# A nanobody against a Mailhella phage tail assembly protein

A phenylalanine on one of the target's helices is the landmark of this site on a phage tail assembly protein from Mailhella. The structures and binding outcomes described here are all computer predictions, not measurements.

Target sequence (possibly a single domain): MNDVTPVTVTLNYPVQFGDELVTELKFTRRVRFSDMVDASAGALSMGDMARIIGRLTGQDRQVIMRLEGDDIARVMEAATPFLGSGRTTGE

Starting nanobody: QVQLQESGGGLVQAGGSLRLSCAASGNVLMISSMGWYRQAPGKEREFVAGIDSRGTDYADSVKGRFTISRDNAKNTVYLQMNSLKPEDTAVYYCAAFLDESLTYYWGQGTQVTVSS

Computed backbone of the complex, before any changes:
């Protein structure tokens, strides 16, 4: 399906969402244009990022919005390679 | 800054065709993907078609009827819409994403109306 190396982030502060305790986020595919249907013009907001990361990891955006402590930076750093469209710059 | 200008909308009978254009200007070399969304009155905005360096993608509702393409010399993306149906009636928006700056630009929208 998607030809990308998956990345799993094990959360230092698991997130309770409904009946599920979310202990990890797994990125398995790069972003698609369709993932950004509800983004605002300009720089992506925190809400936009939560929706996009939720789609990439298969989690509700509220799980992303409820990340705590250093998990915020760890997840954002892990997400960065997946937010590119797979462009090849010749580097 | 990227500016997007849509054109090509209008009124057409069911079964007809239209071609939408989206001309990009400004920092066009930084654009990583472009595409089209649409929004009908009282409905949420939905994805229609997108194009990037990896290829094209389409919503299931338009596959086989719509084709997205790009003219790099003109920095213009096209949406060829064939076999139009009344449910395709919407304002169609062009959008562009710049992945290095995580920035999103939208056009003003162009109305497509398909009468039965």

Numbering is sequential along each chain and follows no antibody scheme. The target's phenylalanine, F33, initially sits among binder Y37, F47, A95 and Y104. CDR3 also reaches the target's A39–L44 loop and L83–S85 stretch. Each mutant is built on, and compared with, the incumbent, the best design so far.

## D52Y + L98D + D99H

In the binder's CDR2, D52 only grazes target S85. In CDR3, L98 has no lasting contact, while D99 rests on target G84 and hydrogen-bonds to the S85 backbone.

Predicted affinity is higher, and this mutant becomes the incumbent. Y52 lies against target R32 and F33 and bonds to the F33 backbone. H99 bonds to the target's L83 backbone, and D98 remains unengaged. Binder S33 and F97 also reach target F33, and binder D57 gains a salt bridge with target R32. Fuller enclosure of the phenylalanine plausibly helps, though the substitutions cannot be credited separately.

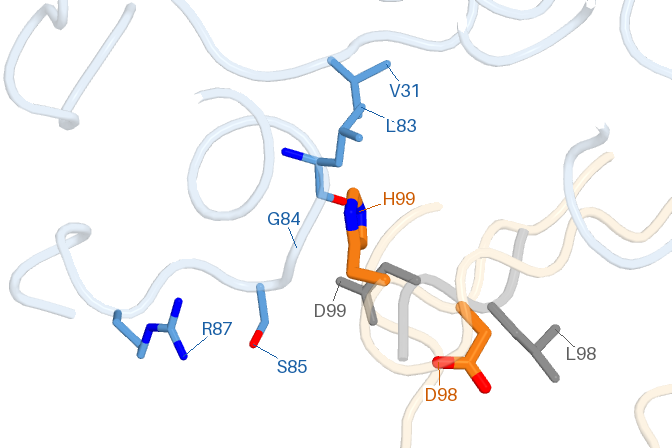
D99H and L98D near target L83, G84 and S85, with old side chains gray, new ones orange and target residues blue. Only one of the repeated predictions is pictured each time, with dashes for its possible hydrogen bonds; the discussion ignores those that don't recur across predictions.

## H99F + L102W + T103N

Along CDR3, H99 bonds to the target's L83 backbone, L102 touches L83 and pairs backbones with L44, and T103 rests on G42.

The combination is predicted to weaken binding. W102 reaches target M49 and T80, and N103 bonds to the A43 backbone, but the hydrogen bonds to L83 and L44 disappear. The added bulk may not repay their loss.

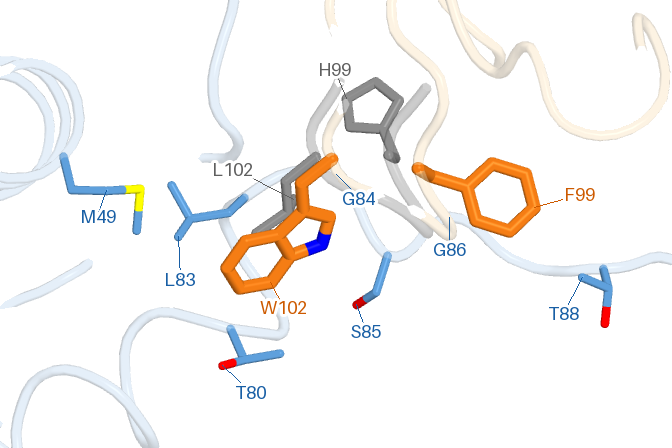
L102W and H99F beside target M49, T80, L83 and G84.

## G35W + T103Y + Y104N

Binder G35, in CDR1, brushes target F33, and T103 meets G42. Binder Y104 touches target F33, A39 and S40 and bonds to the M36 and G42 backbones.

A large predicted loss follows, with no reliable bound structure. Tryptophan may crowd the space around target F33, but the other substitutions could also be responsible.

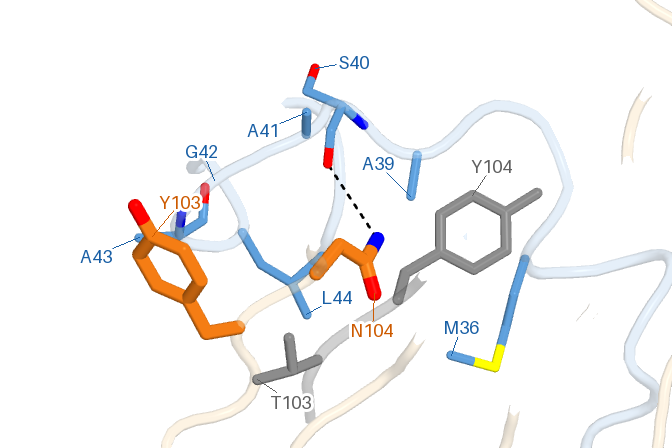
Y104N and T103Y along target M36 and A39–L44.

## Y52S + D57E + F97L

Binder Y52 and F97 both contact target F33, with F97 also covering M36 and L44. D57, in CDR2, pairs with target R32.

This mutant is far inferior by the score. S52 loses steady contact, L97 retains only target M36, and E57 trades the salt bridge for hydrogen bonds to target S34. Binder S33 and Y104 also leave F33, suggesting that its enclosure has opened.

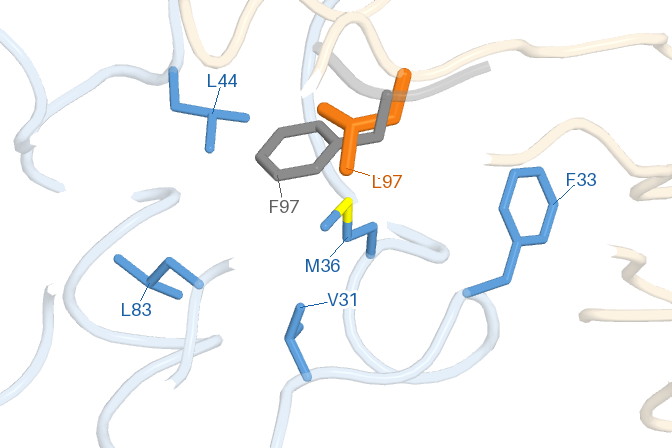
F97L among target F33, M36 and L44.

## Y52H + F97Y + Y104W

All of these binder aromatics touch target F33, with F97 extending to M36 and L44 and Y104 to A39 and S40.

Predicted affinity is much lower, and the model cannot place the binder with confidence. Each replacement is still aromatic, so ring size and polarity probably matter somewhere in this group.

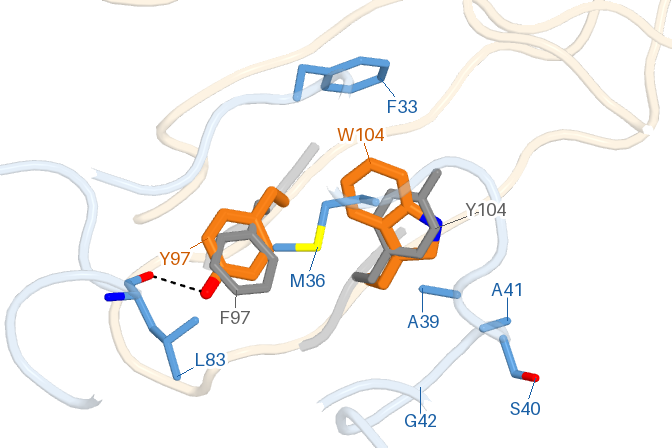
Y104W and F97Y near target F33, M36 and A39.

## Y52I

Binder Y52 lies across target R32 and F33 and hydrogen-bonds to the F33 backbone.

The single substitution underperforms in silico. I52 touches target R32 and S85 but not F33. The binder also loses the D57 salt bridge and the contact between F97 and target F33. Tyrosine seems to offer reach and hydrogen bonding that a short, branched hydrocarbon cannot.

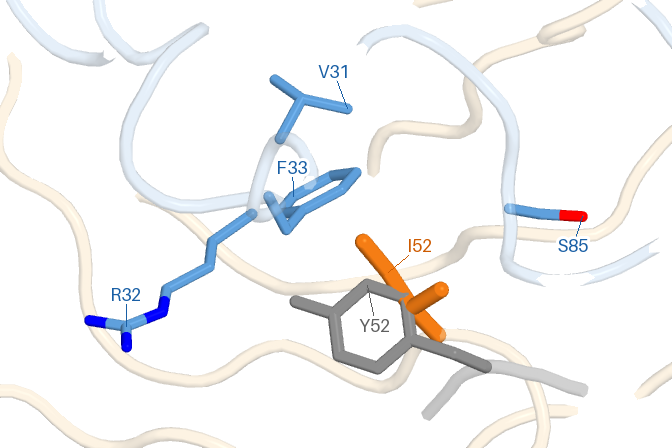
Y52I beside target R32, F33 and S85.

## F97K + Y104D

Binder F97 covers target F33, M36 and L44, while Y104 lies between F33 and the A39–G42 loop segment.

The pair is predicted to weaken binding sharply, leaving no trustworthy complex. Burying charges against this largely nonpolar surface would be costly, which is a likely explanation.

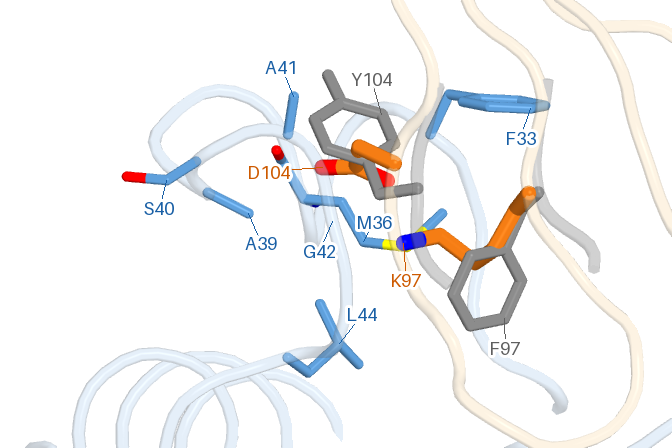
Y104D and F97K laid onto the incumbent's pose, near target F33, M36 and G42.

## L102R

Binder L102 touches target L83 and shares a backbone hydrogen bond with L44.

The result is a predicted gain, and the mutant takes over as incumbent. R102 keeps both interactions, leans on target L44 and hydrogen-bonds to T80. Arginine probably suits this spot because its hydrocarbon stem can stand in for leucine while its tip reaches a polar partner.

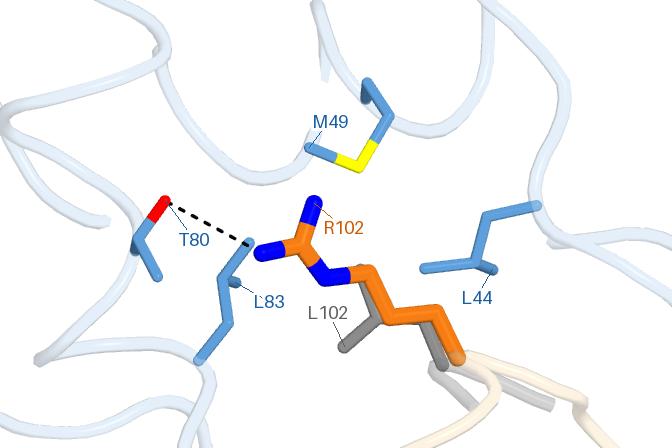
L102R among target L44, T80 and L83.

## Y52T + H99W + T103N

Binder Y52 engages target R32 and F33, H99 bonds to the L83 and G84 backbones, and T103 sits on G42.

The mutant underperforms badly in silico. W99 spreads across a hydrophobic patch including target V31, M36 and L83, and N103 bonds to the A43 backbone. However, T52 has no stable partner, and binder S33 and F97 lose target F33. New contact elsewhere apparently fails to compensate for uncovering that ring.

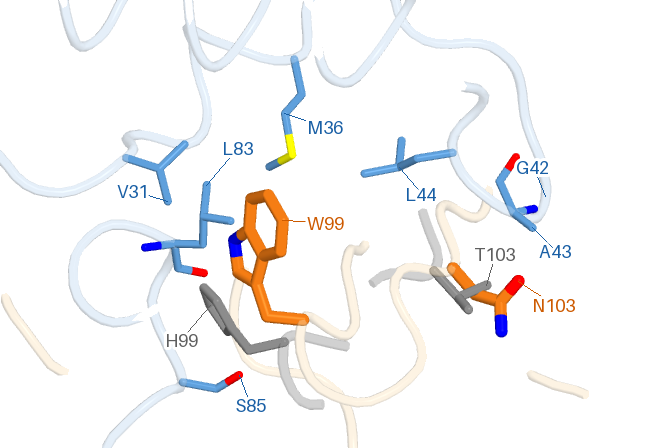
H99W and T103N near target V31, M36, A43 and L83.

## Y52T + R102A + Y104D

Binder Y52 and Y104 flank target F33, and R102 engages L44, T80 and L83.

Predicted affinity is far lower, and no dependable binding mode emerges. Every substitution shortens an interface side chain, so the damage may be shared.

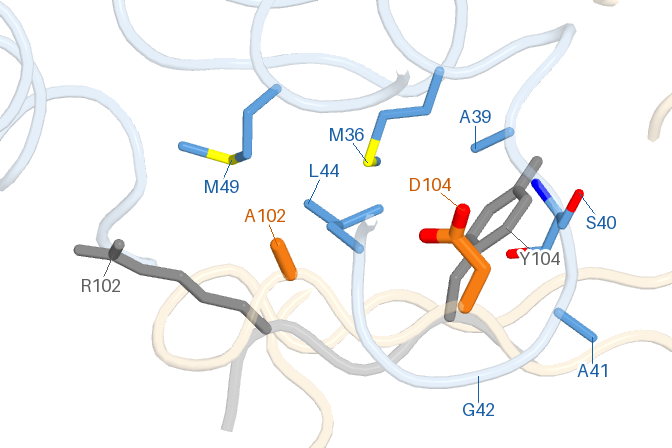
Y104D and R102A laid onto the incumbent's pose, near target M36, G42 and L44.

## M34K + G55Q

M34, in CDR1, is marginally in contact with target F33. G55, in CDR2, has no regular partner.

This pair is inferior by the score. K34 remains marginal, and Q55 only skims target M1 and R32. The contacts do not explain the decline.

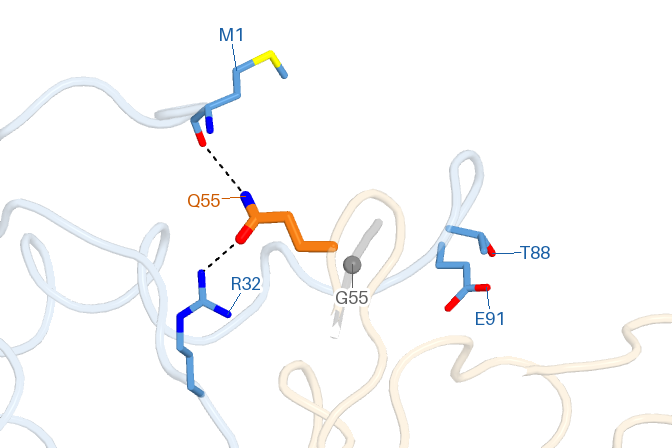
G55Q near target M1 and R32.

## S33T + I51H + Y104H

Binder S33 touches target F33, while I51, in CDR2, makes no sustained contact. Y104 meets target F33, M36 and A39 and bonds to the M36 and G42 backbones.

Together they are predicted to strengthen binding, giving a new incumbent. T33 stays on target F33, and H51 remains off the interface. H104 leaves F33 but keeps the G42 pairing and bonds to the A39 and S40 backbones. Binder R54 gains a bond to the target's G86 backbone, while Y37 loses its bond to F33. A better fit to the loop at position 104 is one possible cause.

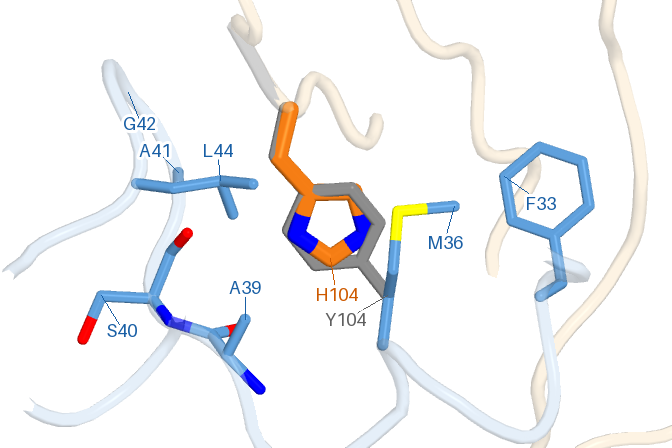
Y104H beside target M36, A39, S40 and G42.

## T33W + G55Y

Binder T33 sits against target F33, and G55 has no steady contact.

The predicted loss is large, and the binder's placement becomes uncertain. Tryptophan may overfill the space beside F33, or the CDR2 turn may need glycine's flexibility.

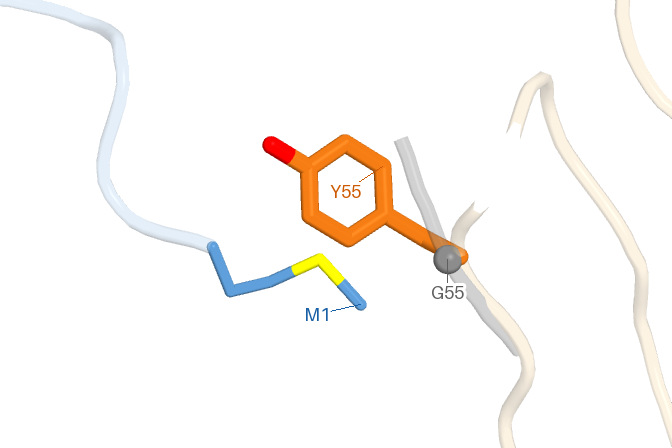
G55Y laid onto the incumbent's pose, near target M1.

## S32T + G50L + R54Y

Binder S32, in CDR1, grazes target S85, and G50, in CDR2, grazes F33. R54 forms a salt bridge with target D3 and hydrogen-bonds to G86 and T88.

The mutant is markedly inferior by the score and yields no credible complex. Tyrosine cannot keep the salt bridge, and leucine may intrude on target F33. Either could contribute.

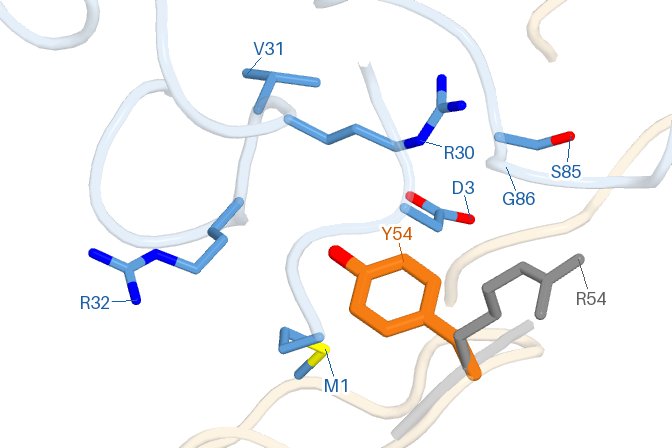
R54Y laid onto the incumbent's pose, near target D3, S85 and G86.

## Y52I + A95V + F97Q

Binder Y52, A95 and F97 all line the pocket that receives target F33.

Binding is predicted to weaken greatly, and no convincing pose remains. Y52I alone brought a milder predicted loss on an earlier incumbent, suggesting that extra bulk at 95 or polarity at 97 adds to the cost.

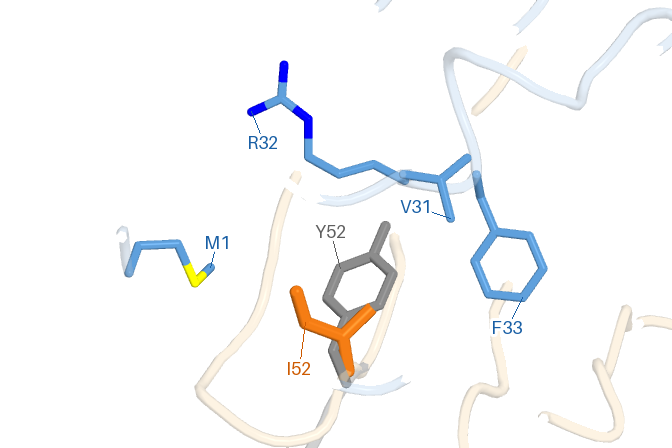
Y52I laid onto the incumbent's pose, near target R32 and F33.

## S32Y + H104L

Binder S32 makes glancing contact with target S85. H104 touches target M36 and A39 and bonds to the A39, S40 and G42 backbones.

This mutant outperforms the incumbent in silico and replaces it. Y32 lies along target S85 and R87, and binder Y37 regains its bond to the F33 backbone. L104 keeps only the A39 contact and G42 pairing, so histidine's extra bonds appear dispensable. The broader contact at 32 may drive the gain, but it is not tested alone.

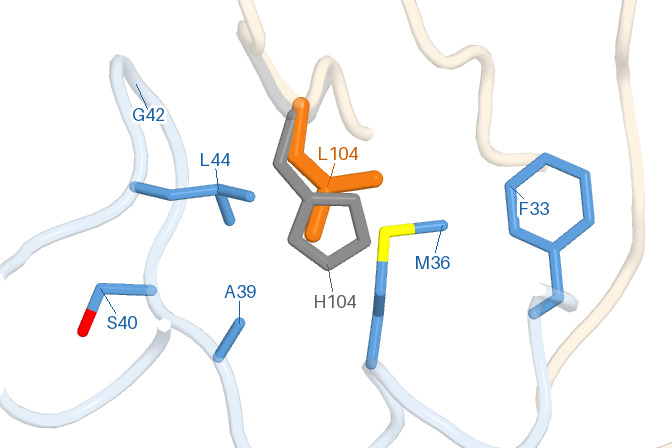
H104L beside target M36, A39 and G42.

## T33I + R54A + T103V

Binder T33 touches target F33, R54 engages D3 and the G86 backbone, and T103 rests on G42.

Predicted affinity is lower. I33 still meets target F33 and V103 adds A43, but A54 makes no lasting contact. Binder H99 also loses its bond to target L83, and R102 no longer leans on L44. The missing salt bridge is a plausible contributor.

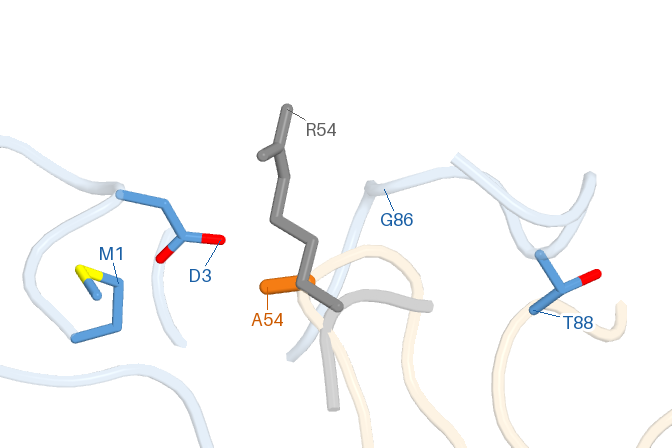
R54A near target D3 and G86.

## The resulting design

The best design overall is the S32Y + H104L mutant. Relative to the start it carries S32Y + S33T + I51H + D52Y + L98D + D99H + L102R + Y104L. Its predicted affinity is far higher, and its interface is modelled with confidence.

Final sequence: QVQLQESGGGLVQAGGSLRLSCAASGNVLMIYTMGWYRQAPGKEREFVAGHYSRGTDYADSVKGRFTISRDNAKNTVYLQMNSLKPEDTAVYYCAAFDHESRTLYWGQGTQVTVSS

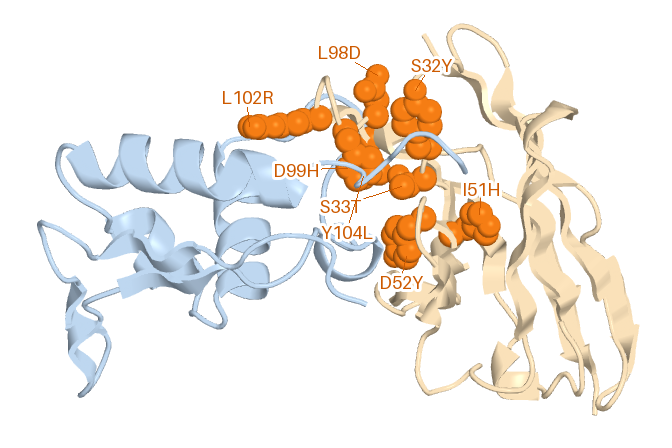
The whole final complex, with the target pale blue, the binder pale orange and side chains that differ from the start as orange spheres.

## What the target wants

The predictions favor a close enclosure of target F33, formed by binder T33, Y37, F47, Y52, A95 and F97. Tyrosine at 52 supplies both a ring and a hydrogen bond, and every mutant replacing it scores lower. Phenylalanine at 97 looks worth keeping too, although it is never changed alone.

Along the target's A39–L44 loop, the favored designs preserve backbone pairing from binder 102 to L44 and from 104 to G42. Arginine at 102, with its nonpolar stem and a tip that reaches target T80, is the only substitution shown to give a predicted gain by itself. Position 104 needs no ring, since leucine serves as well in a leading design as tyrosine and histidine do in earlier ones. At the rim, the predictions lean toward binder H99 by the target's L83 backbone, R54 opposite D3, and Y32 along S85 and R87.

On the weaker evidence of combined substitutions, the predictions argue against bulk at binder 33, 35, 50 and 95, charge at 97 or 104, and replacing G55. Large aromatics that add contact elsewhere also fare poorly when the backbone pairing or the enclosure of target F33 is lost.